# Side-chain edits in a minibinder against a Bacteroidota HAMP domain-containing histidine kinase

Target sequence: MIEALSLSVSASMPLSGISLQSFIDHLLYHPLAESLRRSDSQVVNEIPAEFSLRKDEAKIFPVIKELLTVVLMNARKGNITVRAEKFRDIMILEIEDCNNYNGYALDYSLRSLESLARLAGGHISAKGQQQLVSTVSFSFPTA

Starting binder sequence: SRRARERRRRELLEDLQQHILSFVQDVMEYRRYLREVAATGGGGRTREEIRDKIAEHLRSLARKSVAIVEAQIKVVEALLE

Predicted starting complex, target first:
């Protein structure tokens, strides 16, 4: 499992200082294209181009991939915006769906990712599960 | 044993980091709300609605601040064992 996860990340992108914006775009158009099509969702990537992930942040990439996967698997005609903000040495990735279909199913699916995020040194939270607008946040230390 | 104490200390430090990350998420949500209100002049919200939302944010920040202190005390207590 660890080797398969590592190979997946390595096969999809170089890890030497790639932009977070580009990484999300890659996920949406290659490994997650089927999920996007199946859910009939739209995703707008609003991550600033200057935000980057370094090679030594390799543990973060699998968490981001699984997080976006879970959001898309639980979406139905989702109107999704991906944002990021940096506060000092902390990056905060936010995935917002303004057409929340099933926030309880999303919340249940996120439980397995919470431990993965913790192992990577990050934290996942979710809000708005019973509202039209749901938000999943993933914060992690960065350079 | 020494190994067990070190594992517990590491786990407590990881717990502290989780609380800090959760607190920072709330700080950024509060700042985003304030920027939104300022940019829209309230956006049709009443003065009371804005006040209640600010109070909600501040209560969450206060609660999470206490959680950080409690987690830090546990780390100190583990060092004294």
């Amino acid at each position: 499992m660890i080797e398969a996860l590592s190979l997946s990340v390595s096969a999809s992108m170089p890890l030497s200082g790639i932009s977070l914006q580009s990484f999300i775009d890659h996920l949406l158009y290659h490994p997650l294209a089927e999920s996007l099509r199946r859910s009939d969702s739209q995703v707008v990537n609003e991550i600033p181009a200057e935000f980057s992930l370094r090679k030594d942040e390799a543990k973060i990439f699998p968490v981001i991939k699984e997080l976006l996967t879970v959001v898309l698997m639980n979406a139905r005609k989702g109107n999704i915006t991906v944002r990021a903000e940096k506060f000092r040495d902390i990056m905060i990735l936010e995935i917002e769906d303004c057409n929340n279909y099933n926030g309880y199913a999303l919340d249940y699916s996120l439980r397995s990712l919470e431990s993965l995020a913790r192992l990577a040194g990050g934290h996942i939270s979710a809000k708005g599960q019973q509202q039209l607008v749901s938000t999943v946040s993933f914060s992690f230390p960065t350079a | 044993s020494r190994r067990a104490r070190e594992r517990r200390r590491r786990e407590l430090l990881e717990d502290l980091q989780q609380h800090i990350l959760s607190f920072v998420q709330d700080v950024m949500e509060y700042r985003r709300y304030l920027r939104e209100v300022a940019a829209t002049g309230g956006g049709g919200r009443t003065r009371e609605e804005i006040r209640d939302k600010i109070a909600e944010h501040l209560r969450s920040l206060a609660r999470k601040s206490v959680a950080i202190v409690e987690a830090q005390i546990k780390v100190v207590e583990a060092l004294l064992e």

The target is a HAMP domain-containing histidine kinase from Bacteroidota, possibly a single domain of it. The site lies mostly on β-strands, where Phe87, Ile90 and Ile92 form a hydrophobic patch beside the polar His123, Ser125, Ser137 and Ser139. The target also contributes the loop residues Gly121 and Gly122, the charged strand residues Arg83, Glu85, Glu94 and Lys127, and Arg118 on a helix.

The 81-residue binder meets this surface with its first helix, which carries every edit below. Each variant is compared with the baseline, the best design up to that point. All structures and outcomes come from computational prediction, and none from an assay.

## Gln17 to Phe

With Gln17 changed to Phe, the binder is predicted to underperform the baseline. Gln17 hydrogen-bonds to the backbone of target Gly121, whereas Phe rests against target Pro141. The ring cannot supply that bond, and its packing apparently does not compensate. Gln17 stays.

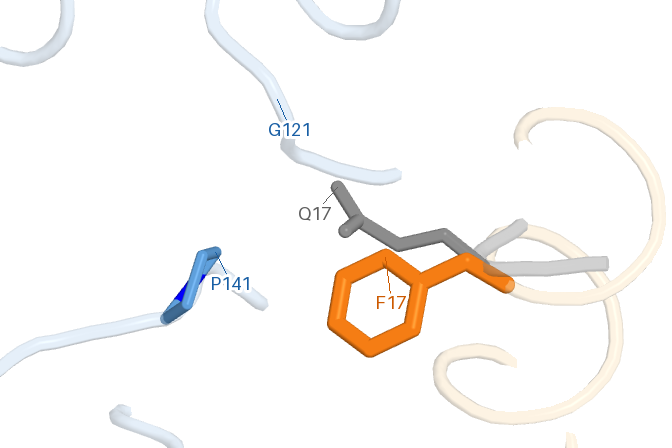
Gln17 to Phe, with the old side chain in gray, the new one in orange, and target Gly121 and Pro141 in blue. In every panel, a dashed line is a polar contact in that particular model; some don't hold up in repeat predictions, and the text doesn't count them.

## Val24 to Arg

Val24 to Arg leaves the design a weaker binder in the prediction. Val24 sits against target Phe87 and Ile90, while the Arg variant cannot be placed reliably. A long, charged side chain is probably ill suited to this hydrophobic patch, and the edit is dropped.

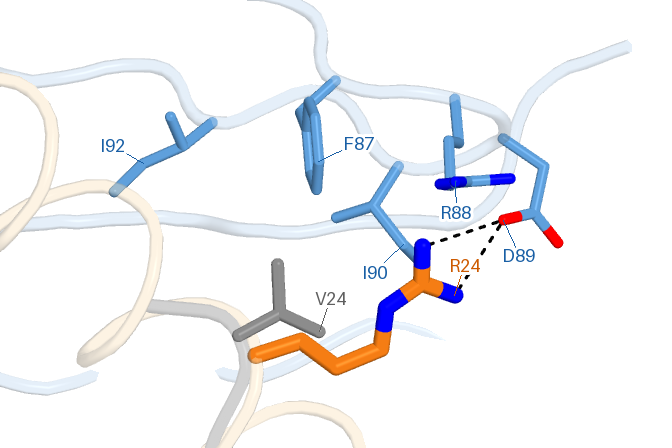
Val24 to Arg, with target Phe87, Ile90 and Ile92.

## Leu21 to Thr

The Leu21 to Thr variant is classed as sharply lowering predicted affinity. Leu21 nestles among target Ile90, Gly122, His123 and Ser139. Thr yields no dependable pose, plausibly because a short, polar, β-branched residue cannot fill that space. Leu21 is retained.

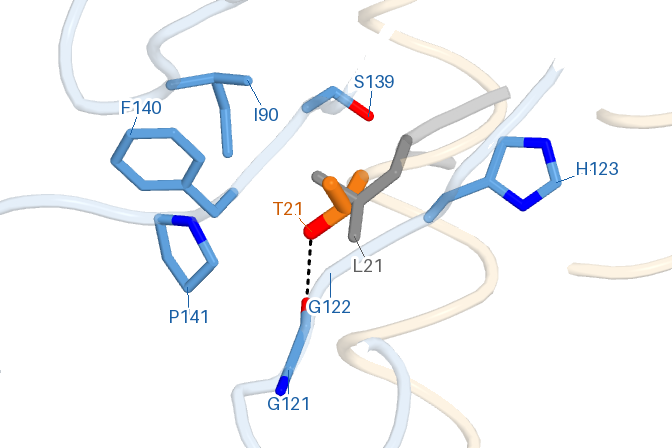
Leu21 to Thr, with target Ile90, Gly122, His123, Ser139 and their neighbours.

## Val24 to Ala

The computed consequence of Val24 to Ala is greatly strengthened binding. Ala keeps the contact with target Ile90 and exchanges Phe87 for Ile92. Binder Val27 now meets target Phe87, while binder Met28 leaves that ring and reaches target Glu94. These shifts suggest that a smaller side chain lets the helix settle more snugly on the strands. Ala24 enters the baseline.

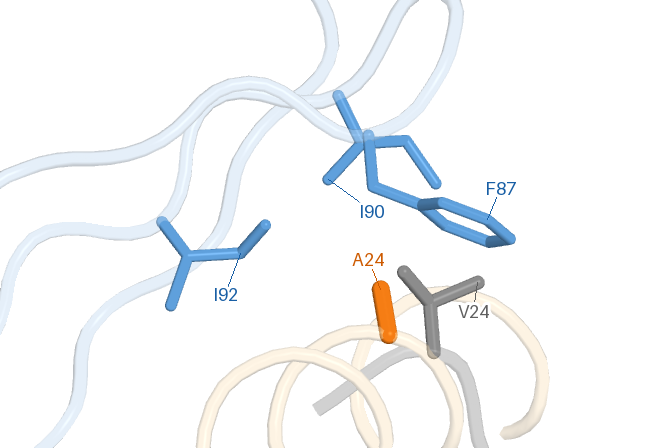
Val24 to Ala, with target Phe87, Ile90 and Ile92.

## Gln18 to Lys

The Gln18 to Lys variant is expected to bind far less strongly. Gln18 lies against target Arg118 and hydrogen-bonds to His123 and the Gly122 backbone, whereas Lys merely rests on His123. The salt bridge from binder Asp15 to Arg118 also disappears, as does the packing of binder Leu21 and Ser22 against target Pro141 and His123, respectively. Losing the amide and placing a positive charge near Arg118 may both contribute. Gln18 stays.

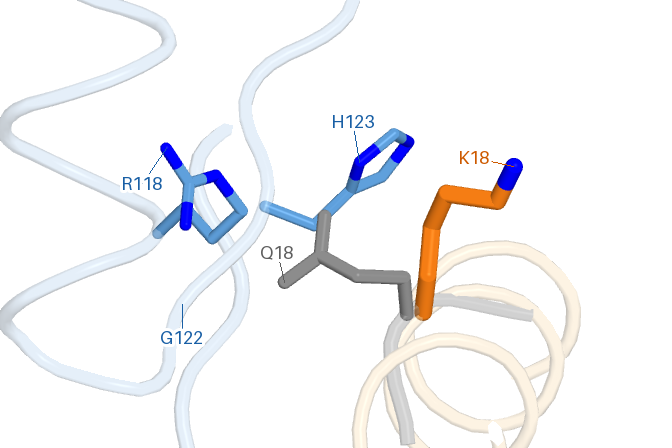
Gln18 to Lys, with target Arg118, Gly122 and His123.

## Ala24 to Leu

With Ala24 changed to Leu, the modelled binder falls far short of the baseline. Leu touches target Phe87 and Ile90 instead of Ile90 and Ile92. Binder Val27 loses target Phe87, and binder Leu21 loses target Pro141. Together with the Val and Arg results, this suggests that position 24 has little room, even for a hydrophobic residue. Ala24 is kept.

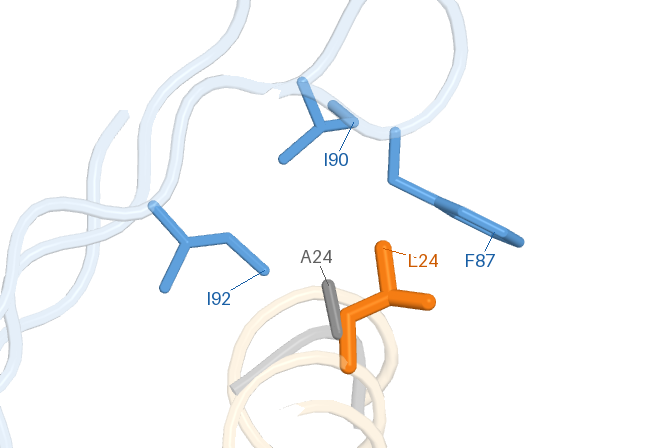
Ala24 to Leu, with target Phe87, Ile90 and Ile92.

## Leu21 to Arg

Leu21 to Arg leaves a much weaker predicted binder. In this baseline, Leu21 contacts target Ile90, Gly122, His123, Ser139, Phe140 and Pro141, with a backbone hydrogen bond to Ser139. The Arg variant has no reliable placement, perhaps because such close surroundings cannot accommodate a bulky charged group. Leu21 remains.

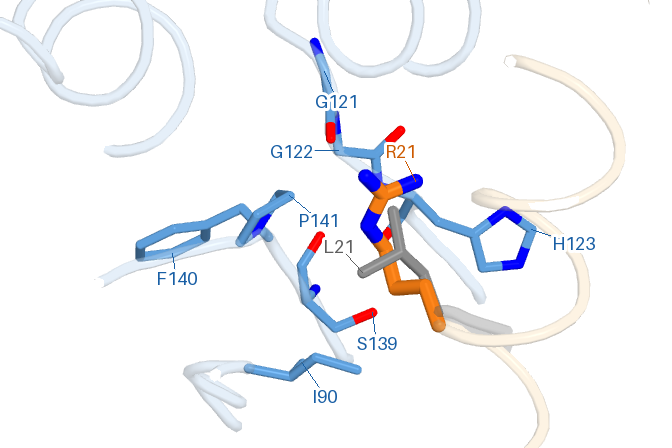
Leu21 to Arg, laid onto the earlier design's pose, with target Ile90, His123, Ser139 and Pro141.

## Leu21 to Gln

The Leu21 to Gln variant is annotated as strongly affinity-lowering in the prediction. Gln is close to Leu in size, yet the packing around target Ile90 and His123 again gives way to an uncertain pose. Taken with Thr and Arg, this points to a need for nonpolar bulk, and Leu21 stays.

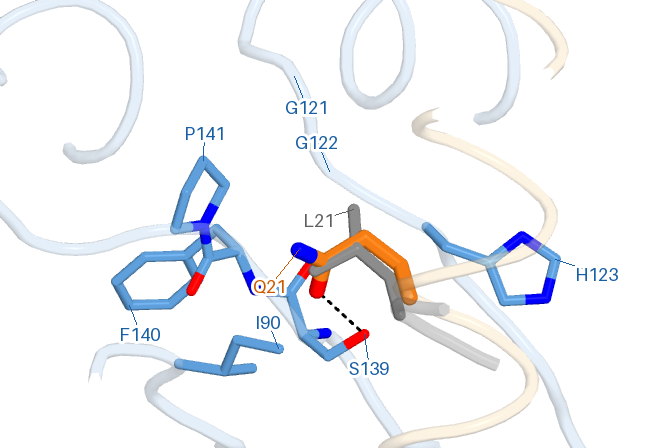
Leu21 to Gln, with target Ile90, His123, Ser139 and Pro141.

## Arg31 to His

The predicted consequence of Arg31 to His is weakened binding. Arg31 forms a salt bridge with target Glu85 in the baseline. His, shorter and mostly neutral, makes no consistent contact, and binder Ala24 loses target Ile92. The position seems to need reach and positive charge, and Arg31 is retained.

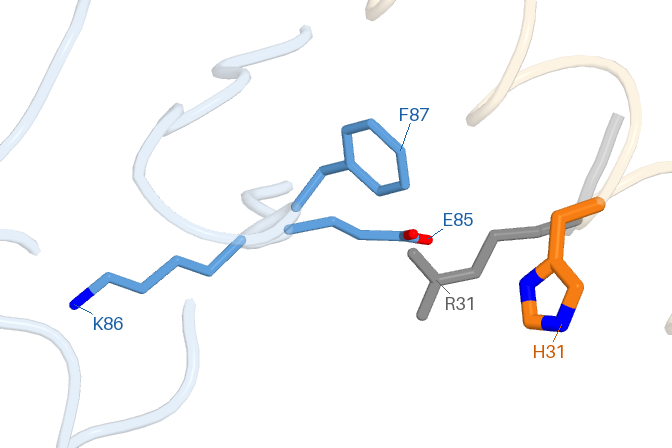
Arg31 to His, with target Glu85, Lys86 and Phe87.

## Arg32 to Asn

The Arg32 to Asn variant is expected to bind less strongly. Arg32 pairs with target Glu94, although it lies near the like charge of target Arg83. Asn only grazes Glu85 and Glu94, and binder Ala24 again loses target Ile92. The salt bridge appears to outweigh the repulsion. Arg32 stays.

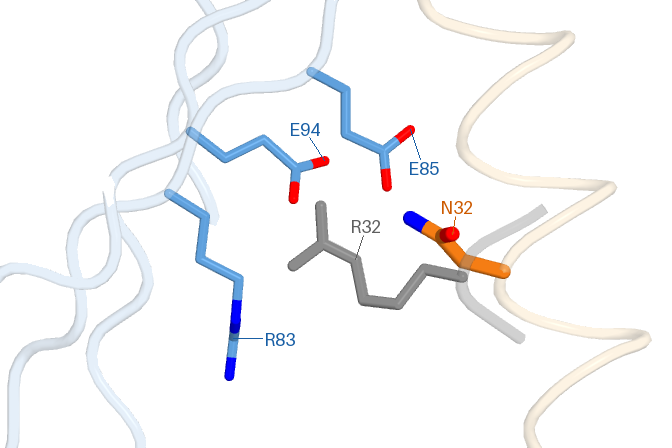
Arg32 to Asn, with target Arg83, Glu85 and Glu94.

## Glu11 to Asn

With Glu11 changed to Asn, the binder is predicted to perform much like the baseline. Both side chains scarcely reach target Arg118, so the charge probably matters little at this edge of the interface. The edit is not carried forward.

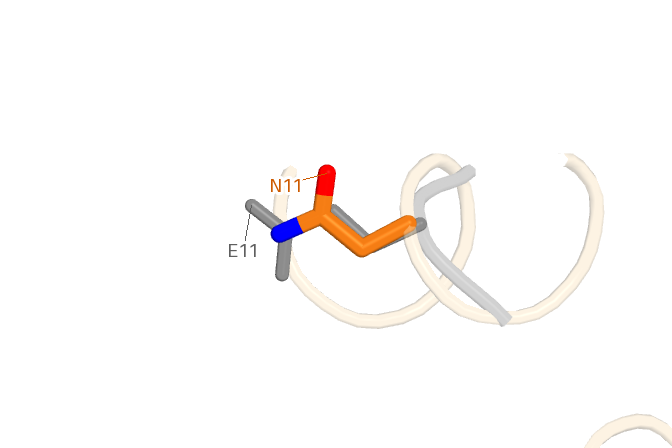
Glu11 to Asn, with no target residue close enough to be drawn.

## Glu14 to Phe

Glu14 to Phe leaves an about equally good binder in the prediction. Glu14 only brushes target Arg118, whereas Phe lies against it, and binder Met28 gains target Arg83 and Ala84. Binder Asp15, however, loses its salt bridge to Arg118. The gains and the loss may cancel, and Glu14 is kept.

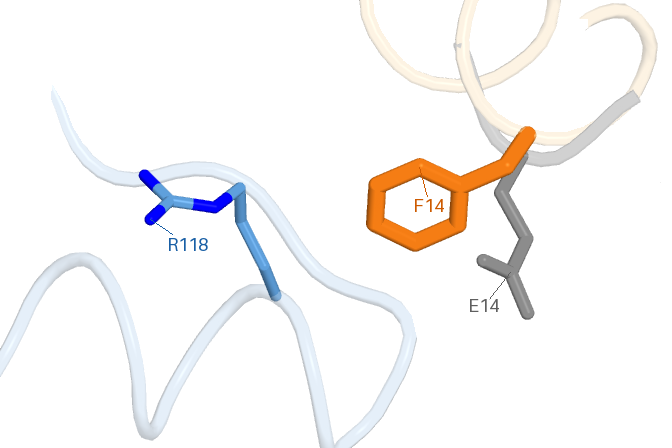
Glu14 to Phe, with target Arg118.

## Gln25 to Asn

The Gln25 to Asn variant is classed as greatly lowering computed affinity. Gln25 hydrogen-bonds to target Ser125, Ser139 and the His123 backbone, and lies against Ser137 and Ser139. Asn bonds to Ser125 and Ser137 instead. Binder Ala24 also loses target Ile92, and binder Asp26 loses its salt bridge to target Lys127. One methylene shorter, the amide apparently cannot span the original network. Gln25 remains.

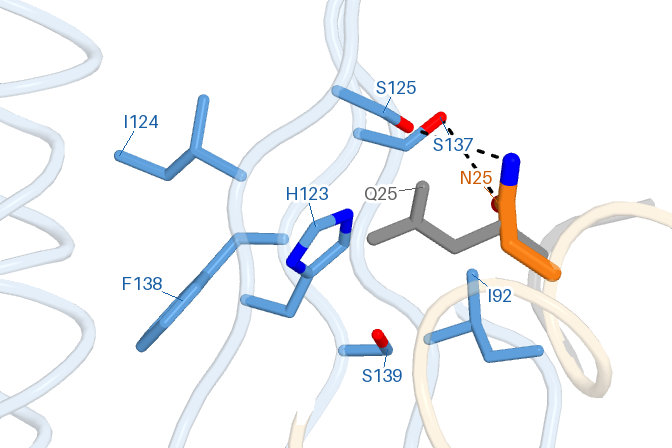
Gln25 to Asn, with target His123, Ser125, Ser137 and Ser139.

## Glu29 to Gln

The modelled consequence of Glu29 to Gln is strengthened binding. Glu29 forms a salt bridge with target Lys127 but sits close to the negative target Glu94. Gln still lies against Lys127 and now hydrogen-bonds to it, while binder Met28 gains target Arg83. The neutral amide likely relieves repulsion while keeping a polar partner. Gln29 joins the baseline.

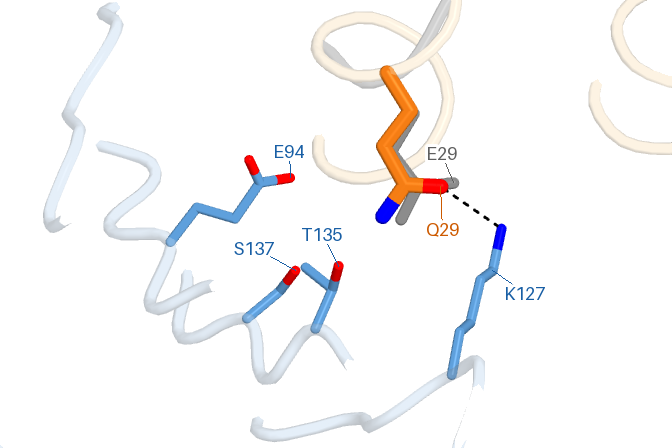
Glu29 to Gln, with target Glu94, Lys127, Thr135 and Ser137.

## Met28 to Val

The Met28 to Val variant is expected to bind more strongly. Met28 spreads across target Arg83, Ala84, Glu85, Ile92 and Glu94. Val touches only Glu85 and Ile92, but binder Arg31 gains a hydrogen bond to the backbone of target Lys86. A compact, less flexible side chain may seat the helix better despite its smaller footprint. Val28 is carried forward.

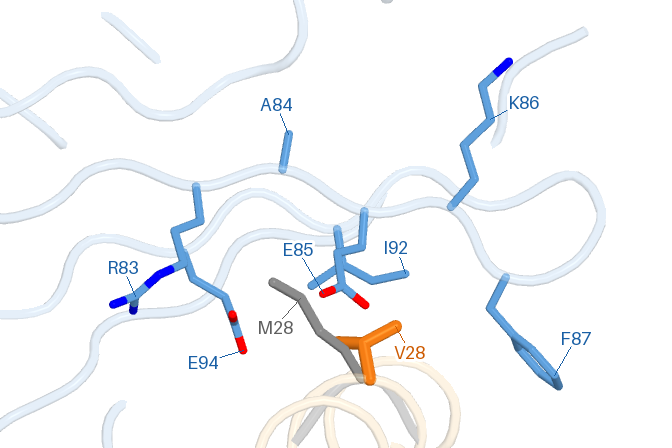
Met28 to Val, with target Arg83, Glu85, Lys86, Ile92 and Glu94.

## Ser22 to His

With Ser22 changed to His, the modelled binder roughly matches the baseline. Either residue rests against target His123, so the larger ring seems to be tolerated without adding much. Ser22 stays.

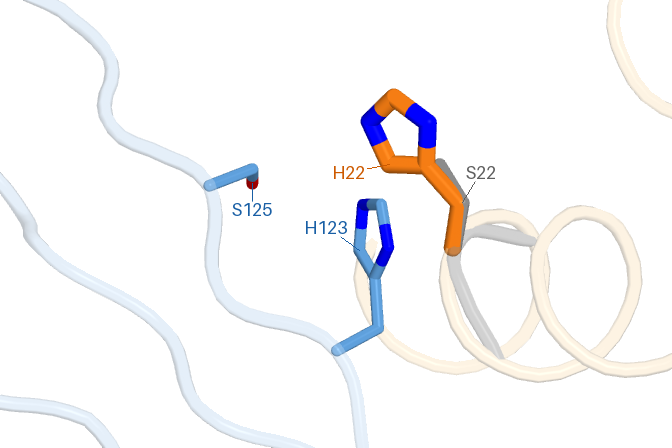
Ser22 to His, with target His123 and Ser125.

## Asp26 to Glu

Asp26 to Glu leaves a binder of about the same predicted strength. Both carboxylates form a salt bridge with target Lys127, whose flexibility probably absorbs the difference in length. Asp26 is retained.

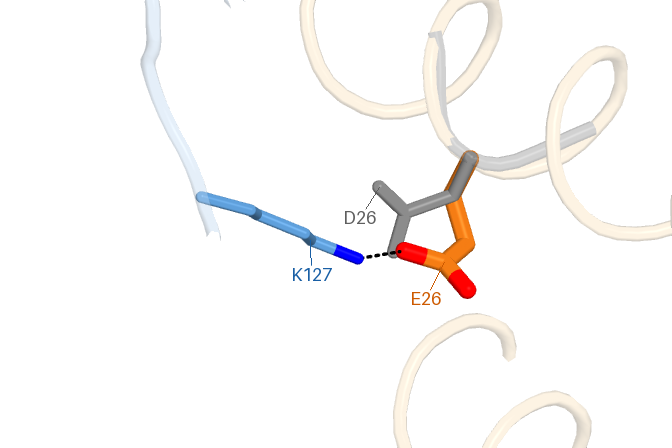
Asp26 to Glu, with target Lys127.

## Val24 to Ala, Met28 to Val and Glu29 to Gln combined

The best design of the series carries these three edits. It is predicted to bind far better than the starting design, and its interface is modelled with confidence.

Final binder sequence: SRRARERRRRELLEDLQQHILSFAQDVVQYRRYLREVAATGGGGRTREEIRDKIAEHLRSLARKSVAIVEAQIKVVEALLE

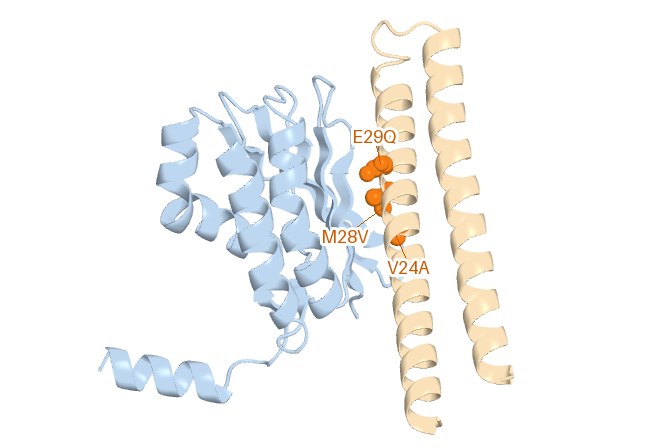
The whole final complex, with the target in pale blue, the binder in pale orange, and binder Ala24, Val28 and Gln29 as orange spheres.

The predictions favor a helix whose hydrophobic face fits closely against the target's strands. Binder position 21 needs the nonpolar bulk of Leu, position 24 does best with a small Ala over target Ile90 and Ile92, and position 28 prefers compact Val to Met. Binder Phe23 and Val27 cover target Phe87 in the final model, although neither is varied here.

Around this core, the predictions favor Gln at binder positions 18 and 25 for hydrogen bonds to the target's backbone and polar side chains. They also favor neutral Gln at 29, between target Lys127 and Glu94, and Arg at 31 and 32 to reach target Glu85 and Glu94. Binder positions 11, 14, 22 and 26 tolerate the one substitution tried at each. The changes to avoid are polar or charged residues at 21, bulk at 24, Lys at 18, a negative charge at 29, and shorter side chains at 25, 31 and 32.